The target is a 4Fe-4S binding protein from Myxococcia.

Target sequence: MKVLTPHPEKCQGAFACVHACAKVLNKKDDLAHSAIRPRKTHQGFAFTVCNQCGECIAVCPTGALRRNKAGTVLIQRDLCVGCLMCIGFCPHKAMFRVPGTATPFKCTSCGNCVKACPHGALSLEAQDHANLPV

Starting nanobody, numbered sequentially along the chain: QVQLQESGGGVVGPGGSLRLACAFSGRTFSHYDMAWFRQTPGEERDFVAAIFVKGGSTSYGDFVEGRFTITRDNAKNTVNLQMNFLKPEDTADYYCAAPDATLRHRGSGYWGQGTQVTVSS

Modelled complex:
Amino acid sequence: MKVLTPHPEKCQGAFACVHACAKVLNKKDDLAHSAIRPRKTHQGFAFTVCNQCGECIAVCPTGALRRNKAGTVLIQRDLCVGCLMCIGFCPHKAMFRVPGTATPFKCTSCGNCVKACPHGALSLEAQDHANLPV
Amino acid sequence: QVQLQESGGGVVGPGGSLRLACAFSGRTFSHYDMAWFRQTPGEERDFVAAIFVKGGSTSYGDFVEGRFTITRDNAKNTVNLQMNFLKPEDTADYYCAAPDATLRHRGSGYWGQGTQVTVSS
């Protein structure tokens, strides 16, 4: 599977990744609608980003969270009941809710943030998922 | 079977405090991540707070804004939610939850029956 991988040492704070992600996932342009969340620190930048670990699959009562053929964890919205267990129990704090709703969203490994970053601070890297929740 | 029982709900004025408790039984408490959720009738459920076994880390919903603190007591098999500076918007049924630690797929988790918190002016 392809996992979005940040390289914080290359980030210079353009945050084009936020705008690209928010536009693709939620037709917005702000941090609250982005699944990738850079922040400035004293030492540079840090990122909150999903690694496709699948812990959200394990807590979903309806089976709305499942892997596609590439191994990416996706949300089937017509099965989602809005319980938000996937947000509460995400160990990376990288499952988010669309503001004003009970609709969860997460990184889909689409790569639009990689294309948008002018400094190469993001990449999609292949990872094995054989021992992860399916 | 895991069973969860909430307590500590009640009626309080704006700016007041309440401490919710969730009693855990049926399995080894120290192996379970624990969370609080809330729901007002006719509205969406909200994530309030979580406490994880790994590293003892915590997570809070954005609306919490530093007002609530989740803690666990492994000796008493309880998870607690200290709620300070309560607002009318905090009025809801509060639910304790735990994921099913034995399942890596098709998880359903465990829920308590809830405790009502009412913040009235």
């Amino acid at each position: 599977m392809k996992v979005l991988t940040p390289h914080p040492e290359k980030c210079q704070g353009a945050f084009a990744c936020v705008h690209a992600c928010a536009k693709v996932l939620n037709k917005k342009d702000d941090l609250a609608h982005s699944a990738i969340r850079p922040r400035k620190t004293h030492q540079g930048f840090a990122f909150t980003v999903c690694n496709q670990c699948g812990e959200c699959i394990a807590v979903c009562p309806t089976g709305a969270l499942r892997r596609n053929k590439a191994g990416t964890v996706l949300i089937q919205r017509d099965l989602c009941v809005g319980c938000l267990m996937c947000i509460g129990f995400c160990p990376h704090k990288a499952m988010f809710r669309v503001p004003g709703t009970a609709t969860p969203f997460k990184c889909t490994s689409c790569g639009n943030c990689v294309k948008a970053c002018p400094h190469g601070a993001l990449s999609l890297e292949a990872q094995d998922h054989a021992n992860l929740p399916v | 079977q895991v069973q969860l029982q909430e307590s500590g709900g009640g009626v309080v004025g704006p700016g007041g405090s309440l401490r919710l408790a969730c009693a855990f039984s049926g399995r080894t408490f120290s192996h379970y991540d624990m969370a609080w959720f809330r729901q007002t009738p006719g509205e969406e459920r909200d994530f309030v707070a979580a406490i994880f076994v790994k590293g003892g880390s915590t997570s809070y919903g954005d609306f919490v804004e530093g007002r609530f603190t989740i803690t666990r007591d492994n000796a008493k098999n309880t998870v607690n939610l200290q709620m300070n500076f309560l607002k009318p918007e905090d009025t809801a049924d509060y639910y304790c939850a735990a994921p099913d630690a034995t399942l890596r797929h098709r998880g359903s988790g465990y829920w308590g029956q809830g405790t009502q918190v009412t913040v009235s002016s």

All structures and changes in binding described here were predicted by computation, and none was measured.

Trial 1 made the substitution M34V in the binder's CDR1. Predicted affinity was much higher, and the variant became the current lead. Both methionine and valine only grazed the target's F89, so the contacts did not explain the gain. The shorter, branched valine may have better supported its neighbours D33 and A35, which lay against F89.

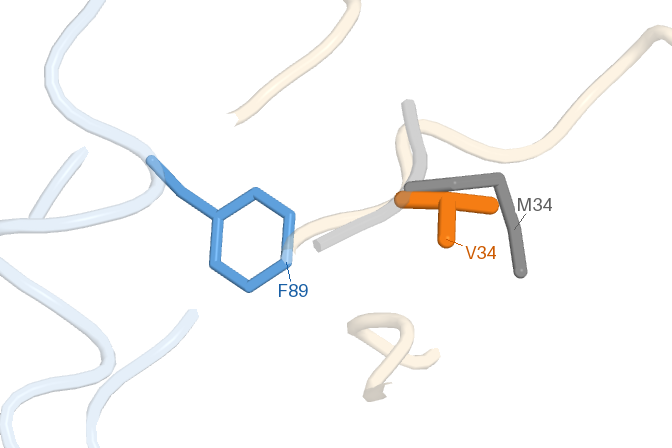
M34V beside the target's F89, with the old side chain gray, the new one orange and the target blue. These views use one predicted model apiece and draw its polar contacts as dashes; only those that persist from model to model count as bonds in the text.

Trial 2 tried D33P in CDR1, which was expected to hurt badly and was not kept. Proline still met the target's F89, but the binder's R45 lost its backbone hydrogen bond with the target's R97. Replacing a polar residue with a rigid, nonpolar one may have shifted how the binder sat.

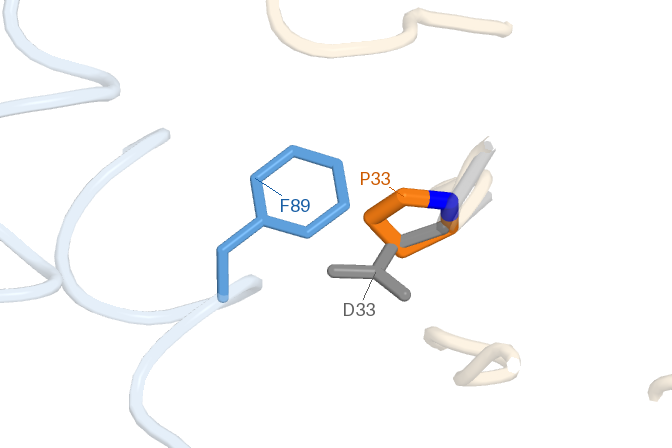
D33P with the target's F89.

Trial 3 introduced A98M in CDR3, and predicted affinity was lower. Like alanine, methionine only brushed the target's M85 and F89. The binder's G107 gained a backbone hydrogen bond with the target's A58, so the contacts gave no clear reason for the decline. A98 stayed.

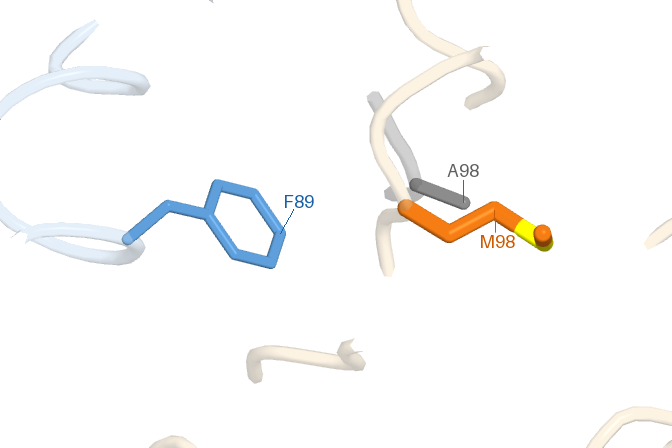
A98M with the target's F89.

In trial 4, S57R in CDR2 lowered predicted affinity sharply. Serine had made no lasting contact, whereas arginine reached the target's P91. Proline offers no partner for a positive charge, which may be why the added contact did not pay. The substitution was dropped.

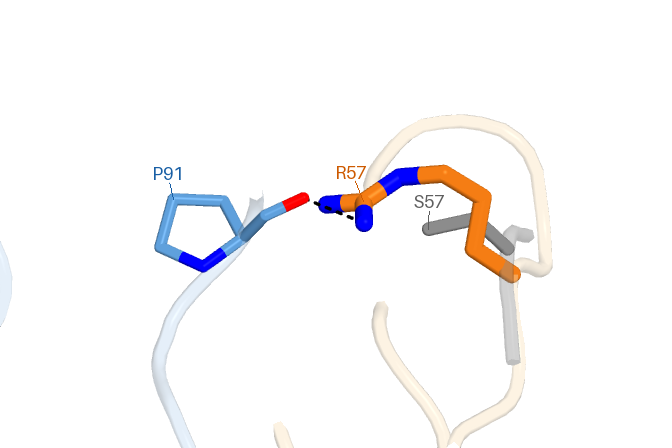
S57R with the target's P91.

Trial 5 tested K54V, also in CDR2. It was expected to hurt and was set aside. Neither lysine nor valine engaged the target consistently, leaving the result unexplained by contacts.

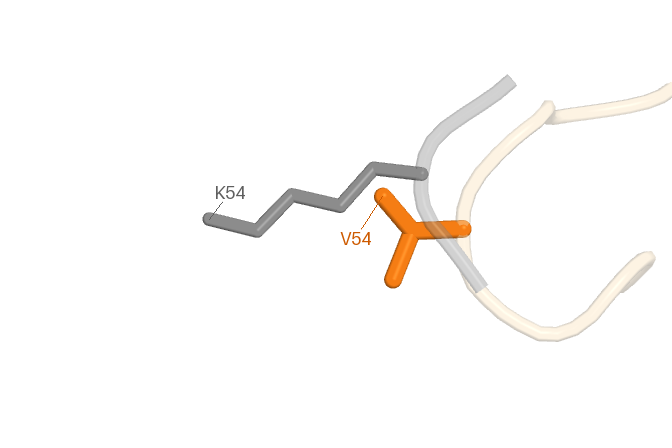
K54V, with no target residue near enough to be drawn.

Trial 6 combined A35Y in CDR1 with P99I and G107S in CDR3. Predicted affinity was far lower, and the current lead was unchanged. Previously, A35 had rested on the target's F89, P99 on its V59 and F89, and G107 had skimmed its A58 to P61 stretch. The variant could not be placed reliably on the target. Crowding by tyrosine near F89 was plausible, but this trial could not separate the substitutions.

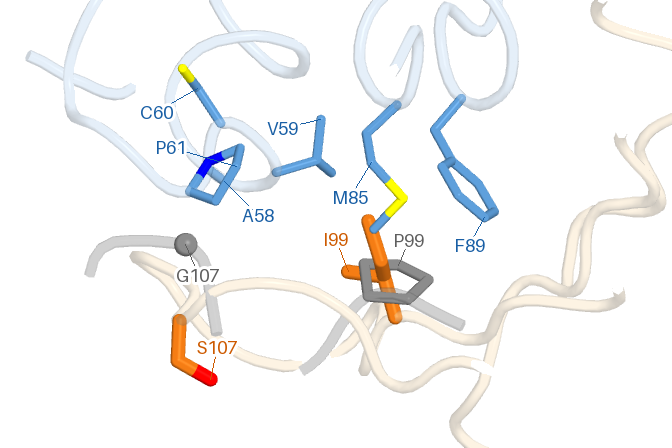
P99I and G107S laid onto the earlier design's pose, near the target's A58, V59, M85 and F89.

Trial 7 made A35P in CDR1, S59R in CDR2 and A98S in CDR3. Together they were expected to hurt greatly, and none was kept. In the current lead, A35 met the target's F89, S59 its K93, and A98 lightly touched its M85 and F89. The variant had no dependable binding position. Proline might have distorted the backbone, or arginine repelled K93, but neither was tested alone.

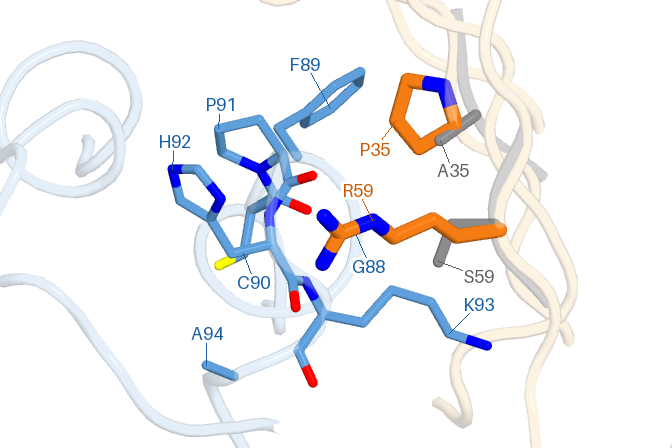
S59R and A35P laid onto the earlier design's pose, beside the target's G88 to A94.

Trial 8 brought P99Y to CDR3. Predicted affinity was higher, making this the current lead. Tyrosine kept proline's contacts with the target's V59 and F89, extended to its A58 and hydrogen-bonded to its E55. The binder's A97 also settled against F89, and its R104 formed a salt bridge with E55. An aromatic ring tipped with a hydroxyl appeared well suited to this hydrophobic patch with an acidic edge.

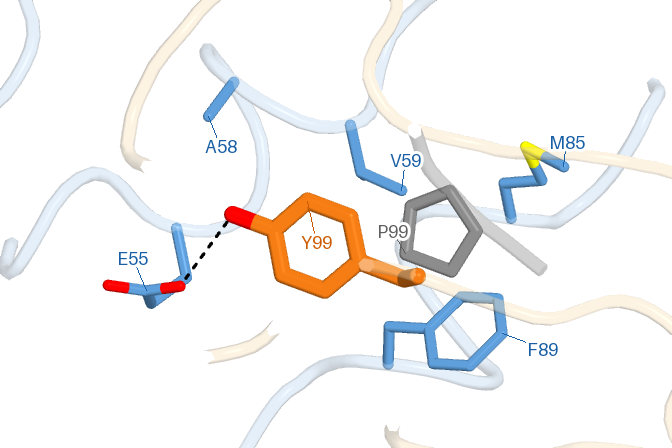
P99Y among the target's E55, A58, V59, M85 and F89.

Trial 9 changed CDR3 with A97E, R104K and R106L. Predicted affinity fell steeply, and all were discarded. A97 had lain against the target's F89, R104 had paired with its E55 and met its P133, and R106 had loosely touched the region around its I57. The variant's placement was too uncertain to give new contacts. Burying a glutamate beside F89 could have been costly, as could losing either arginine.

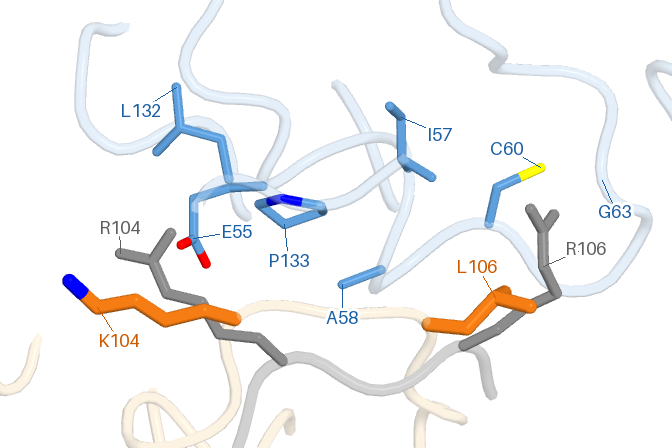
R106L and R104K laid onto the earlier design's pose, near the target's E55, I57, A58 and P133.

Trial 10 paired K54V in CDR2 with D100N and H105R in CDR3. The set was expected to help and became the current lead. Binder positions 54 and 100 stayed clear of the target, and arginine at 105 grazed the target's A58 as histidine had. The gains lay nearby, where the binder's Y99 now pressed against the target's E55 and its R106 against I57. A more positive CDR3 may have suited the acidic E55. Since K54V alone had been unfavorable on an earlier lead, the CDR3 substitutions were the likelier source, though neither was isolated.

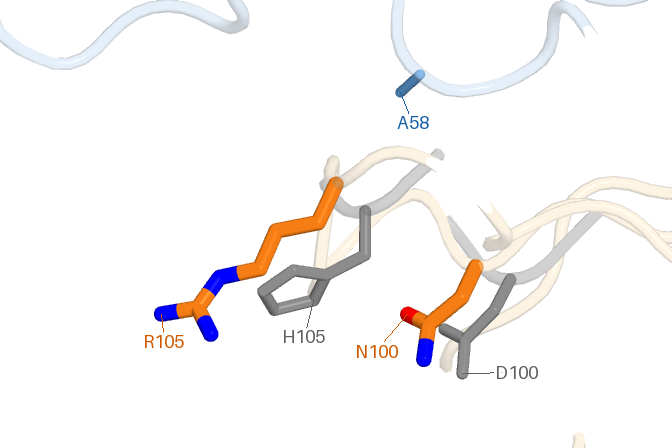
H105R and D100N with the target's A58.

Trial 11 tried Y110K in CDR3, which lowered predicted affinity and was not adopted. Both residues only brushed the target's M85, but the binder's E44 lost contact with the target's G100, and its R106 with I57. The aromatic ring may have helped hold the loop in place.

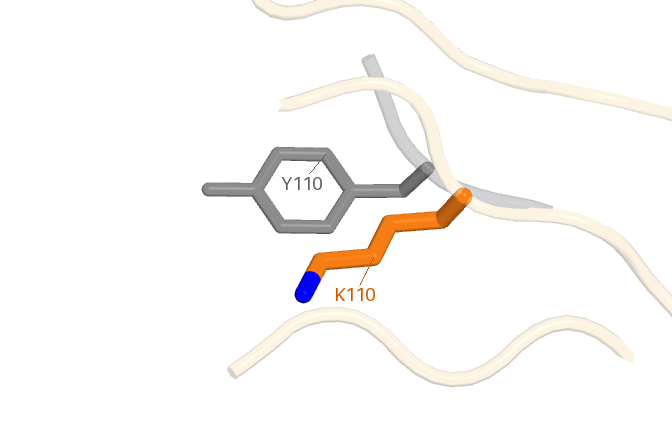
Y110K, with no target residue near enough to be drawn.

In trial 12, G107E in CDR3 was expected to hurt, so glycine stayed. The light touch on the target's A58 became a hydrogen bond between backbones. However, the binder's E44 lost its salt bridge to the target's R97 and its contact with G100, while the binder's Y99 no longer pressed on E55. The new bond apparently did not offset these losses.

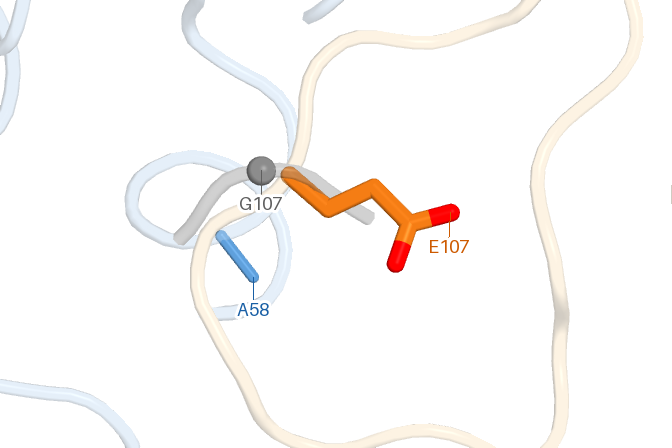
G107E with the target's A58.

Trial 13 tested A35Y alone in CDR1. Predicted affinity was much lower, and the variant was dropped. Alanine had fitted against the target's F89, while tyrosine left the binder without a reliable placement. There was probably no room for a large ring, and this substitution could have been enough to account for trial 6.

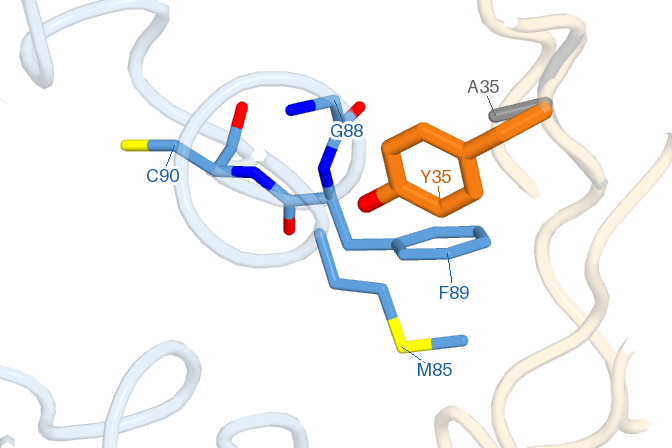
A35Y laid onto the earlier design's pose, beside the target's M85, G88, F89 and C90.

Trial 14 combined V34Y in CDR1, T58Q in CDR2 and R104Y in CDR3. Predicted affinity was lower, and the current lead stood. Binder position 34 still grazed the target's F89, and position 58 kept its backbone hydrogen bond with K93. Tyrosine at 104 met the target's P133 but gave up arginine's salt bridge and packing with E55. The binder's Y99 also lost its packing against E55, and its R106 a hydrogen bond to the target's L65 backbone. The missing charge pair was a plausible cause, though the other substitutions may have contributed.

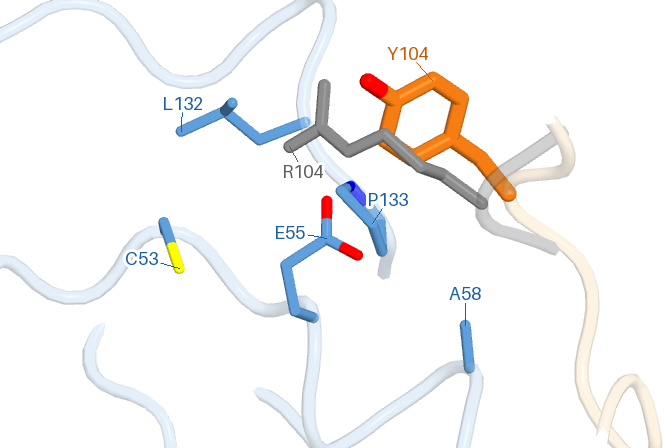
R104Y near the target's C53, E55, A58, L132 and P133.

Trial 15 made D33V in CDR1, which was expected to hurt severely and was not retained. Valine kept the contact with the target's F89, but the binder's R106 lost its hold on the target's I57 and L65. As with proline, a nonpolar residue here seemed to disturb distant contacts.

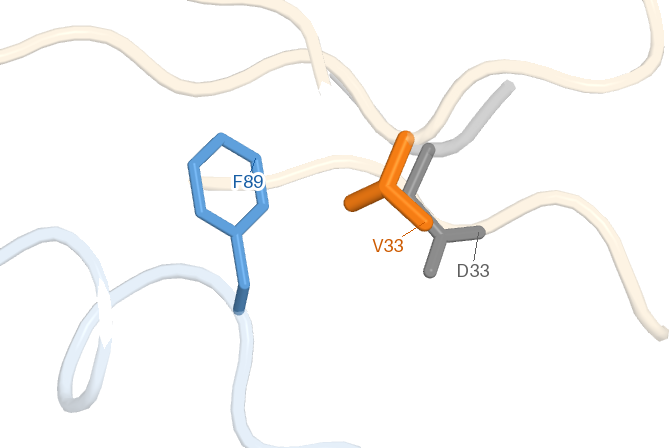
D33V with the target's F89.

With F52G in CDR2, trial 16 gave lower predicted affinity. Phenylalanine had covered the target's F89, C90 and P91, and glycine made no lasting contact. Leaving that hydrophobic surface uncovered was the likely cost, and F52 stayed.

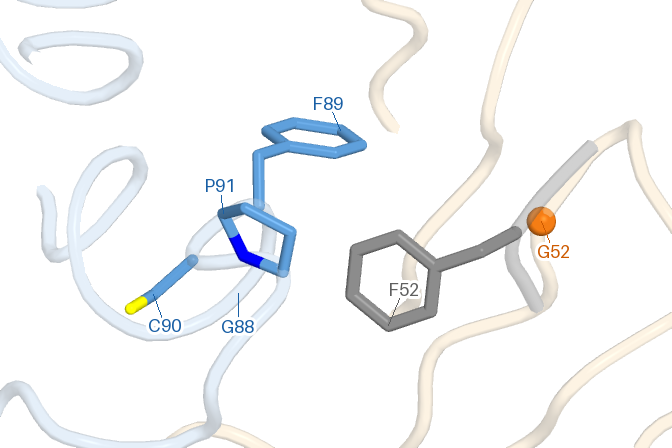
F52G beside the target's G88, F89, C90 and P91.

Trial 17 introduced D33R in CDR1. It was expected to hurt and was not kept. Arginine still lay against the target's F89, and added a hydrogen bond to its backbone and a salt bridge to E55. Meanwhile, the binder's F37 lost contact with the target's G88, its E44 lost the salt bridge to R97, and its Y99 lost packing against E55. Arginine cost less than proline or valine had, suggesting a preference for polarity here, but no replacement matched aspartate.

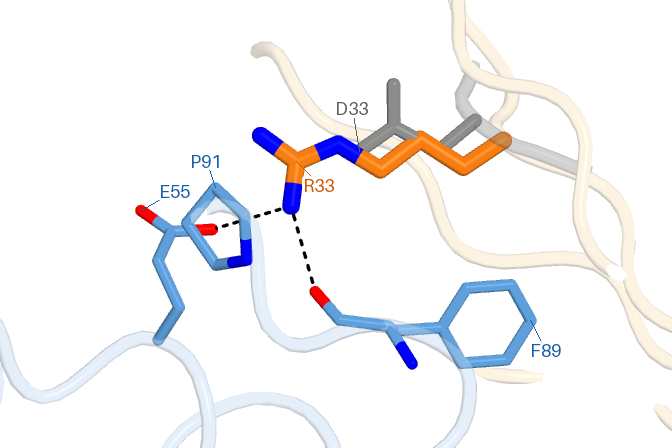
D33R with the target's E55, F89 and P91.

The best design was the lead from trial 10, carrying M34V, K54V, P99Y, D100N and H105R. Its predicted affinity was much higher than the starting nanobody's, and its interface was modelled with confidence.

Final sequence: QVQLQESGGGVVGPGGSLRLACAFSGRTFSHYDVAWFRQTPGEERDFVAAIFVVGGSTSYGDFVEGRFTITRDNAKNTVNLQMNFLKPEDTADYYCAAYNATLRRRGSGYWGQGTQVTVSS

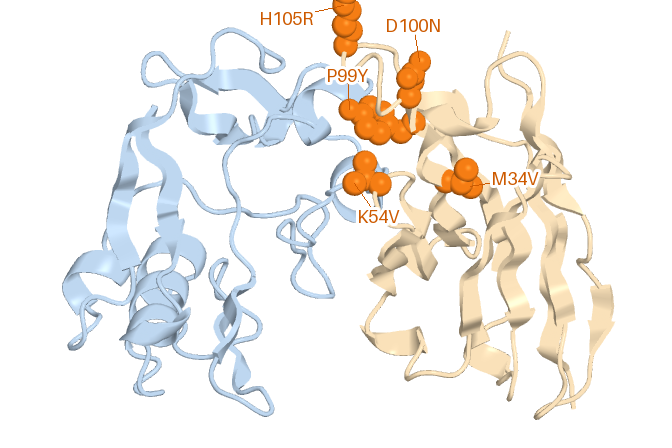
The final complex, with the target pale blue, the binder pale orange and the side chains that differ from the start as orange spheres.

The predictions favored a binder that surrounded the target's F89 with aspartate at 33, small residues at 35 and 97, and aromatic rings at 52 and 99, backed by valine at 34. The target's E55 was best served by the binder's Y99 and R104, while the binder's R106 held the target's I57 and L65 backbone.

Other binder contacts were present in the best design but never tested individually. Framework residues F37, R45, F47 and W111 covered the target's C83 to G88 stretch, E44 and D46 paired with the target's R97, and T58 and S59 met its K93.

The predictions disfavored bulk at binder position 35, proline, valine or arginine at 33, arginine at 57, methionine at 98, glutamate at 107, and removing the rings at 52 or 110. They also cautioned against judging a substitution by the bonds it added, since new contacts often came with losses elsewhere in the interface.